# A nanobody interface on a bacterial putative restriction endonuclease

A phenylalanine projecting from a helix, with an arginine about one turn away, marked the nanobody's site on the target, a bacterial putative restriction endonuclease domain-containing protein. All structures and binding outcomes described here were computed, not measured.

Target sequence: MMVANPTRHYTLEEYFELERRDEERYEYWNGEVFCMSGVSPEHDQIESNLNFHLRNKLAGRNCRVFLANMRIKVPSAPPYRYADLSALCGEARFEKIGGVDALTNPSLIIEVLSESTEAYDRGDKFTHYKSVPTFSEYLLIAQHRPHVTQFVKQDEGSWLQHEFNDLNAALNLVSLGCELTMTEVYQNITFDENAPPYNLRPSS

Starting nanobody: EVQLVESGGGLVQAGGSLRLSCAASGSISSADIIGWYRQAPGKQRVVVASINNVGMTGYSNSVKGRFTISRDNAKNTVYLQMNSLKPEDTAVYYCWLDVSNNEYYWGQGTQVTVSS

Co-folded model of the target and the binder:
Amino acid sequence: MMVANPTRHYTLEEYFELERRDEERYEYWNGEVFCMSGVSPEHDQIESNLNFHLRNKLAGRNCRVFLANMRIKVPSAPPYRYADLSALCGEARFEKIGGVDALTNPSLIIEVLSESTEAYDRGDKFTHYKSVPTFSEYLLIAQHRPHVTQFVKQDEGSWLQHEFNDLNAALNLVSLGCELTMTEVYQNITFDENAPPYNLRPSS
Amino acid sequence: EVQLVESGGGLVQAGGSLRLSCAASGSISSADIIGWYRQAPGKQRVVVASINNVGMTGYSNSVKGRFTISRDNAKNTVYLQMNSLKPEDTAVYYCWLDVSNNEYYWGQGTQVTVSS
Repeated sequence: MMVANPTRHYTLEEYFELERRDEERYEYWNGEVFCMSGVSPEHDQIESNLNFHLRNKLAGRNCRVFLANMRIKVPSAPPYRYADLSALCGEARFEKIGGVDALTNPSLIIEVLSESTEAYDRGDKFTHYKSVPTFSEYLLIAQHRPHVTQFVKQDEGSWLQHEFNDLNAALNLVSLGCELTMTEVYQNITFDENAPPYNLRPSS
Repeated sequence: EVQLVESGGGLVQAGGSLRLSCAASGSISSADIIGWYRQAPGKQRVVVASINNVGMTGYSNSVKGRFTISRDNAKNTVYLQMNSLKPEDTAVYYCWLDVSNNEYYWGQGTQVTVSS
């Protein structure tokens, strides 16, 4: 969650009006509206790295990569959500919602974590994304240390979690059929090697 | 619609150098990503080097330190400088250009052959 600004209860139609008028992106939940602005330089750099490297690996294949302005239709959290990146191989499909296009069939969704949004991205947002029929792979990327959490959907609907903490590691992106290295994710990112240590969170 | 024409391929001895050029029929300044792919006989086409609209470059591990990609937007041309060539660099090299997420173009390819 970027900047919360729920000053009043909004109807869905009032939310669509706000989205049409404003240059900011907003998300809607149960009458509340949240502003999705204010990213760090590290967040922006990681998003640029992902766009660059994934599109390079997918060139010549029938695959699409979408960035932070693409809306994703999320049935359990109408009308839609914004991810930092979404992707699929195959024909991308869209639906008009409130006068704008929303992607309906991503297989991969990626969130770059901030301190204020990590619990939401790991918890409720992930749960909502599971209502997307094609959603099968989820990455959570830390900004301030080399850490990526990967969730891959299994045949029976459970999710397998992997964690990557080593810049020399590589991720097999099952949904896209390509490899993404930790060095690629964190290209041009400098980590504070003298930061105080802290405990890693338990896997859920 | 954009057409891409590669040039500069050929036969070279191992350790030698070649410079590939890719001339575009339209402006490349608006292209999100421009790059070079190669395809060895019987293998899939793989990325070699690419450059985006702000000058960020990426290289495959097999060519890093030996190849350099650059772009000249005024000439609508992308270059691949290939140094310290090895027999395993033998392939057809394709220029490609990604204007937007759903609009990209390939060149016809140019053969590079590195003899031992």

Each round edited the working design, the best nanobody up to that point. Edited positions always belong to the binder, and the residues they contacted belong to the target.

## The binding loops around target Phe52 and Arg55

Round 1 combined Ile33Val, Asn52Asp and Asn102Tyr. Binder Ile33 had rested against target Phe52 and Arg55, binder Asn52 against Phe52, and binder Asn102 against Arg64. The edits were expected to weaken the complex greatly. The variant could not be placed reliably on the target, so its contacts offered no explanation.

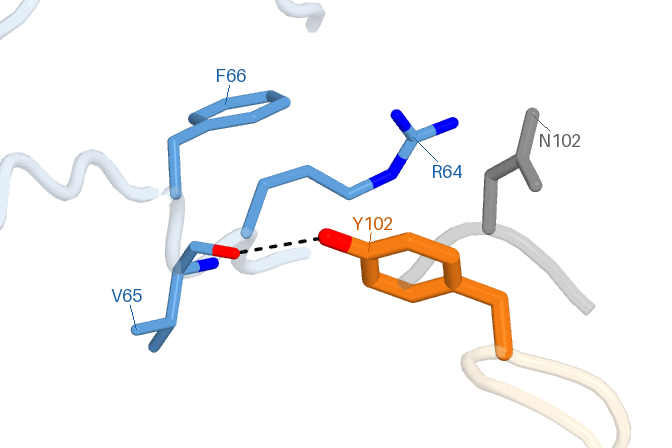
Asn102Tyr beside target Arg64, Val65 and Phe66, with the old side chain gray, the new one orange and target residues blue. The close-ups each come from a single predicted structure, whose polar contacts are dashed; some don't hold up in repeat predictions, and the text doesn't count them.

Round 2 made Asp32Gln and Ile33Trp in CDR1, where Asp32 had formed a salt bridge with target Arg55 and Ile33 had spanned Phe52 and Arg55. The predicted verdict was a severely impaired binder. No dependable pose emerged. Tryptophan may have been too bulky, although the lost charge could have contributed.

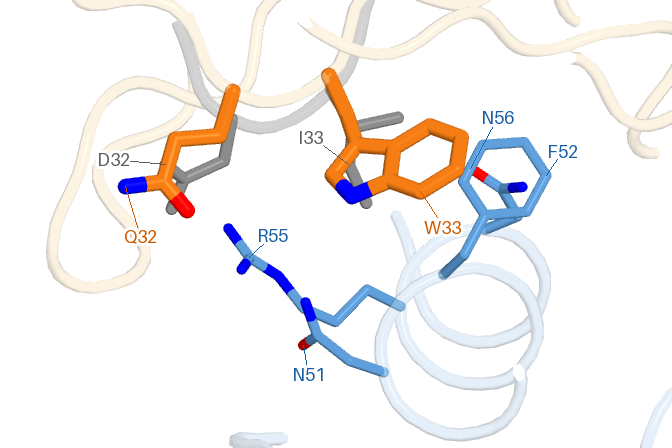
Ile33Trp and Asp32Gln, overlaid on the earlier pose, near target Phe52 and Arg55.

Round 3 joined Ile33Ser, at the same contact, with Gly58Leu and Asp98Asn. Gly58 had grazed target Phe52, and Asp98 had paired with the charge of Arg55. For binding, the combination was predicted to be highly detrimental. Its placement was uncertain, perhaps because serine supplied too little hydrophobic surface or leucine crowded the ring.

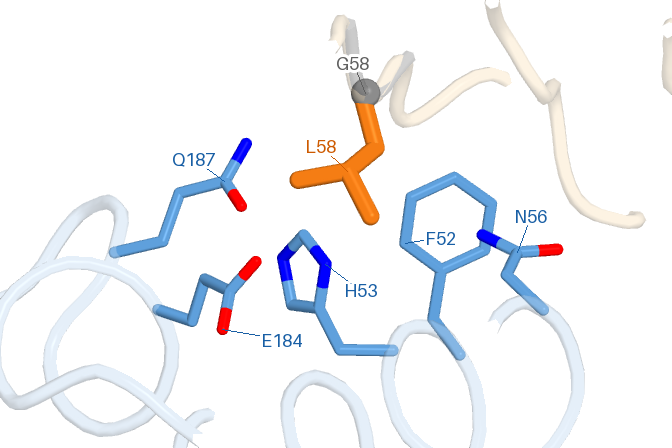
Gly58Leu, overlaid on the earlier pose, near target Phe52, His53 and Asn56.

Round 4 introduced Met56Leu in CDR2 and Val99Phe in CDR3. Met56 had lain against target Asn49, Phe52 and Gln187, while Val99 had no lasting partner. The pair was expected to strengthen the complex and was carried forward. Leu56 retained Phe52 and Gln187, Phe99 brushed Arg55, and binder Trp106 lost contact with target Gly60. The less flexible leucine may have been easier to hold against the ring, but neither edit was tested alone.

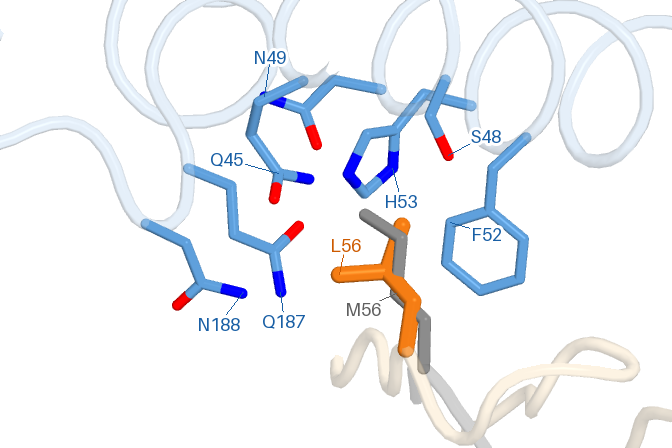
Met56Leu among target Ser48, Asn49, Phe52 and Gln187.

Round 5 combined Ile33Val, beside target Phe52 and Arg55, with Thr57Ala and Ser100Ile. The Thr57 backbone had hydrogen-bonded to Gln187, and Ser100 had skimmed Arg55. The computed verdict was a much poorer binder, with no reliable pose. Ile33Val was shared with round 1, suggesting, without proof, that even slightly shortening this side chain was costly.

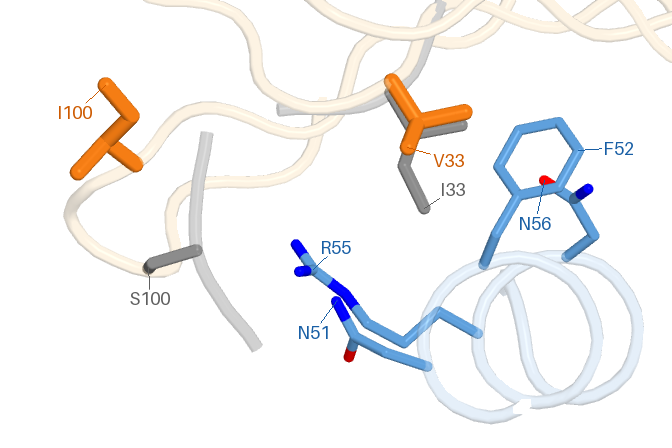
Ile33Val and Ser100Ile, overlaid on the earlier pose, near target Phe52 and Arg55.

## The target's Gly60 loop and adjoining helix

Round 6 made Tyr104Glu in CDR3, where tyrosine had lightly contacted target Gly60 and Arg61. For binding, the edit was predicted to be beneficial, and it was kept. Glu104 hydrogen-bonded to the Gly60 backbone. Glycine leaves its backbone accessible, so a carboxylate probably suited this loop better than a loosely engaged ring.

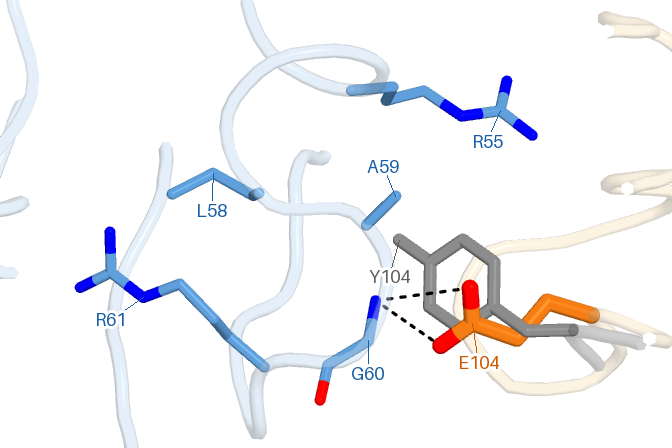
Tyr104Glu beside target Ala59, Gly60 and Arg61.

Round 7 introduced Ile33Glu and Ser100Glu. Both old residues had bordered target Arg55, and Ile33 had also met Phe52. The edits were expected to weaken the complex sharply. No trustworthy pose resulted. Any attraction to arginine was plausibly outweighed by placing a charge in a hydrophobic contact.

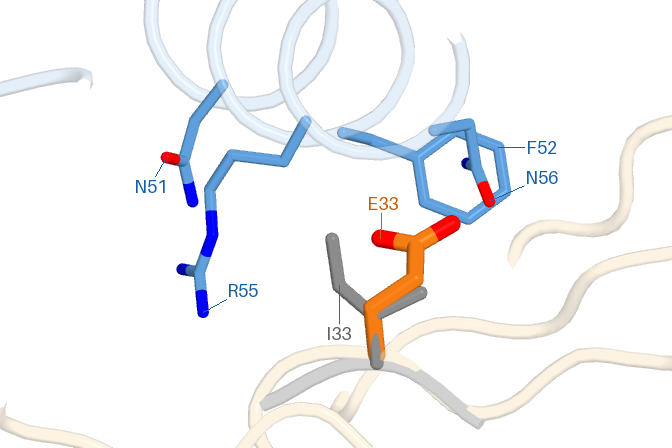
Ile33Glu, overlaid on the earlier pose, near target Phe52 and Arg55.

Round 8 made Ser50Asn and Gly58Ala in CDR2. Ser50 had contacted target Phe52 and hydrogen-bonded to Asn56, while Gly58 had scarcely reached Phe52. The predicted verdict was an improved binder, which became the working design. Asn50 preserved serine's interactions and also leaned on Asn56, a contact binder Trp96 lost. Ala58 settled against Phe52. Modest enlargement apparently filled spare room that the earlier leucine at position 58 may have exceeded, though the two contributions were not separated.

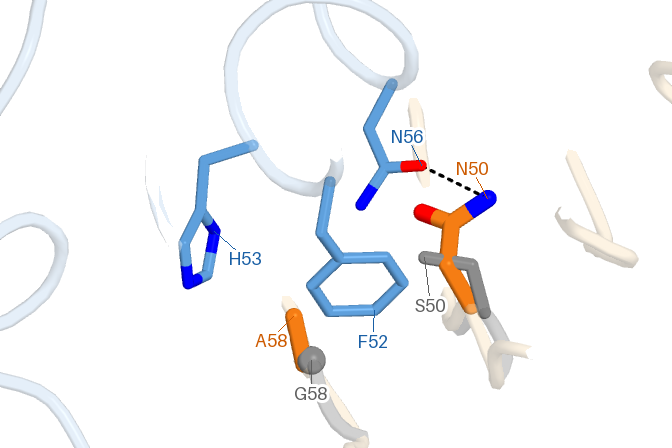
Ser50Asn and Gly58Ala beside target Phe52, His53 and Asn56.

## The acidic residues facing target Arg55

Round 9 applied Asp32Asn and Asp98Gly to the aspartates salt-bridged to target Arg55. For binding, the pair was predicted to be roughly neutral, and it was not retained. Asn32 had no persistent contact, and Gly98 only grazed Arg55. Binder Glu104 gained contact with target Ala59, while binder Asn50 lost its hydrogen bond to Asn56. The salt bridges may have added little overall, since pairing charges partly strips them of water.

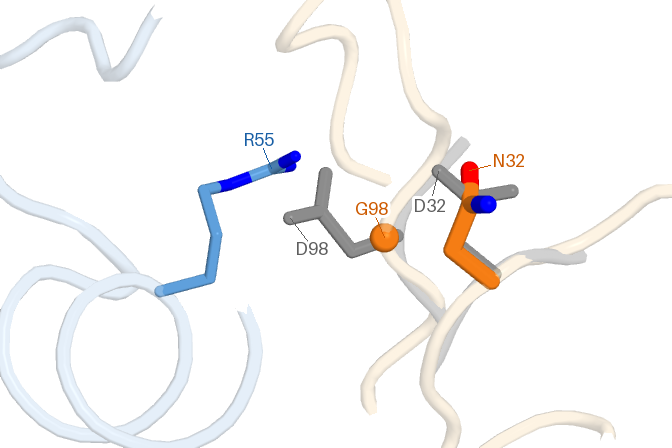
Asp32Asn and Asp98Gly beside target Arg55.

Round 10 combined Asp98Glu, at the bridge to target Arg55, with Glu104Ala, at the hydrogen bond to Gly60. These edits were expected to weaken the complex greatly, and no pose could be assigned with confidence. Alanine's side chain could not make that hydrogen bond, and the longer glutamate may have fitted poorly.

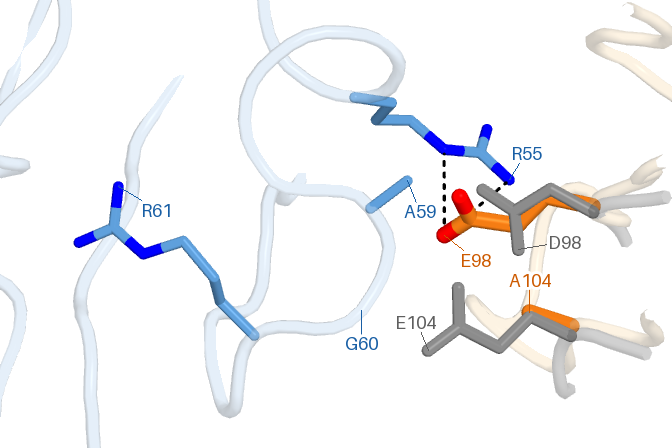
Asp98Glu and Glu104Ala with target Arg55, Ala59, Gly60 and Arg61.

Round 11 made Asp32Glu and Thr57Ser, whose original residues had bonded to target Arg55 and Gln187, respectively. The modelled verdict was a severely impaired binder without a dependable pose. Like glutamine earlier, glutamate may have been too long at position 32. Threonine's branching might also have supported the loop's shape.

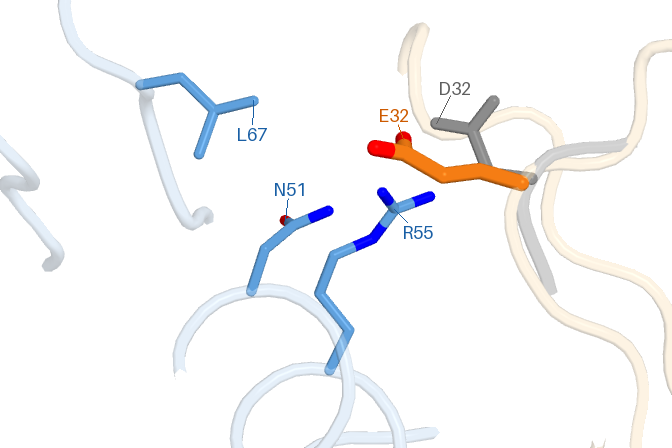
Asp32Glu, overlaid on the earlier pose, near target Asn51, Arg55 and Leu67.

Round 12 paired Ile51Leu, at a glancing contact with target Phe52, with Asp98Glu, at the Arg55 salt bridge. For binding, the pair was predicted to be highly detrimental. Placement was again uncertain. Together with round 10, this suggested that extra length at position 98 was less tolerable than removal of the side chain.

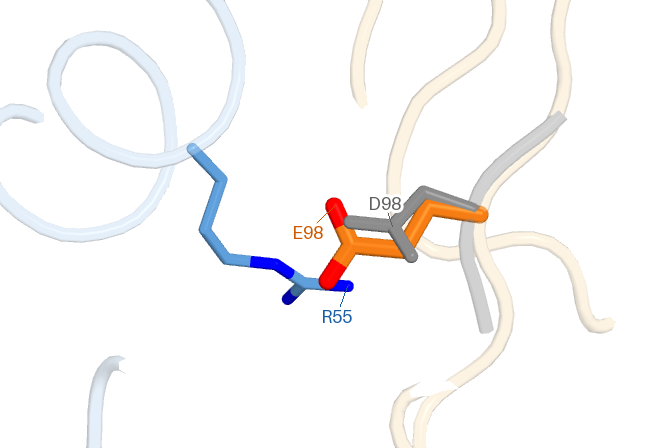
Asp98Glu, overlaid on the earlier pose, beside target Arg55.

## The target's Val65 strand and Phe52 face

Round 13 introduced Ile34Val, Ile51Tyr and Asn102Gln. Ile34 had lacked a stable target contact, Ile51 had brushed Phe52, and Asn102 had rested on Arg64. The set was expected to strengthen the complex and was adopted. Val34 and Tyr51 gained no contacts, whereas Gln102 met Arg55, Arg64 and Val65 and hydrogen-bonded to the Val65 backbone. Glutamine's reach was a plausible explanation, although the other edits could have helped indirectly.

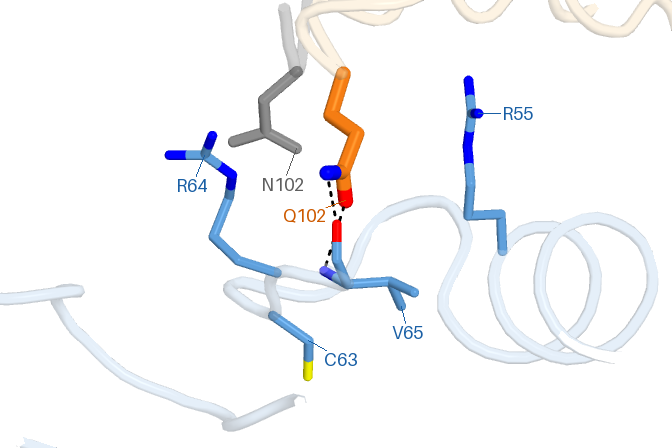
Asn102Gln beside target Arg55, Cys63, Arg64 and Val65.

Round 14 made Tyr51Trp, where tyrosine had only skimmed target Phe52. The predicted verdict was an approximately equivalent binder, so tyrosine stayed. Tryptophan's contact was equally marginal, suggesting that a larger ring here added little to the interface.

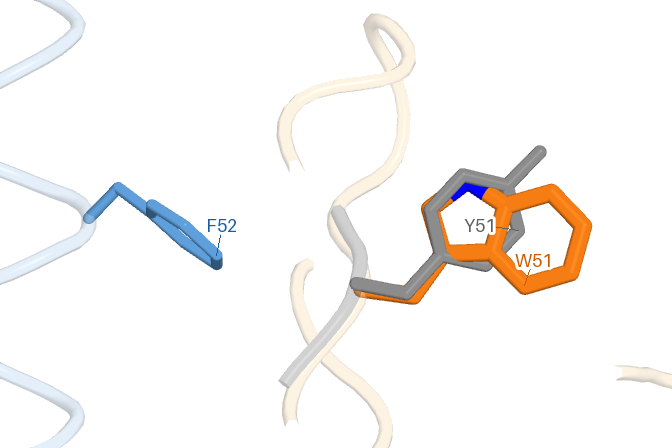
Tyr51Trp near target Phe52.

Round 15 combined Asn50Asp and Thr57Leu. Asn50 had engaged target Phe52 and Asn56, and the Thr57 backbone had bonded to Gln187. For binding, the edits were predicted to be strongly detrimental. The nanobody adopted a different pose lacking those hydrogen bonds, with Asp50 grazing Ser48, Asn51 and Phe52, and Leu57 grazing Gln45 and Asn188. A charge beside the aromatic ring may have been unfavorable, though leucine could also have disturbed CDR2.

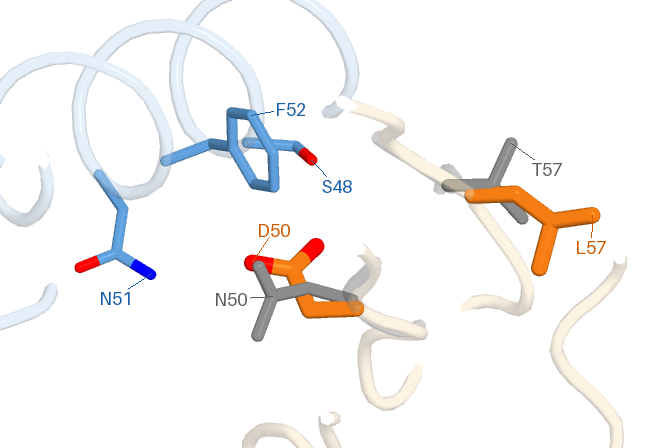
Asn50Asp and Thr57Leu, with the old binder overlaid on the new pose, near target Ser48, Asn51 and Phe52.

## The whole interface

The best design came from round 13 and was predicted to bind far better than the start. It carried Ile34Val, Ser50Asn, Ile51Tyr, Met56Leu, Gly58Ala, Val99Phe, Asn102Gln and Tyr104Glu. In its confidently modelled interface, the binder's Phe99 backbone hydrogen-bonded to target Arg55, and Trp106 again met target Gly60.

Final nanobody: EVQLVESGGGLVQAGGSLRLSCAASGSISSADIVGWYRQAPGKQRVVVANYNNVGLTAYSNSVKGRFTISRDNAKNTVYLQMNSLKPEDTAVYYCWLDFSNQEEYWGQGTQVTVSS

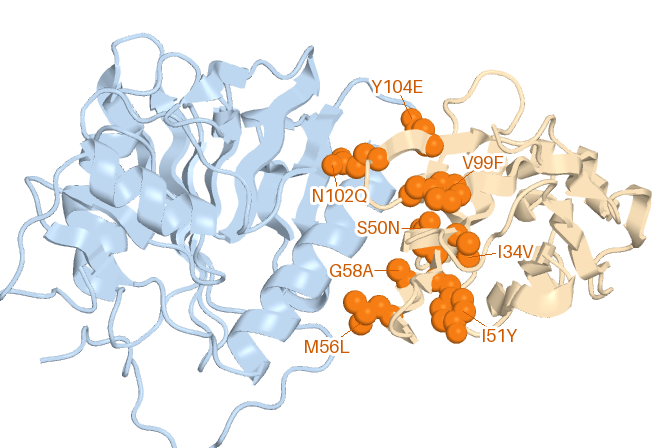
The final complex, with the target pale blue, the binder pale orange and side chains differing from the start as orange spheres.

The predictions favored surrounding target Phe52 with closely fitting, uncharged binder residues: aliphatic Ile33 and Leu56, small Ala58, and the amides Asn50 and Asn52. They also favored side chains able to hydrogen-bond to target backbone, with Gln102 reaching Val65 and Glu104 reaching Gly60. The binder's aromatic Tyr37, Trp96 and Trp106 covered target Ala59 but were never varied.

Around target Arg55, fit appeared to matter more than charge, favoring short side chains at binder positions 32 and 98. The predictions argued against lengthening those residues, replacing Ile33 or Thr57, or adding charge or much bulk directly against target Phe52, although each of these cautions rested on combined edits.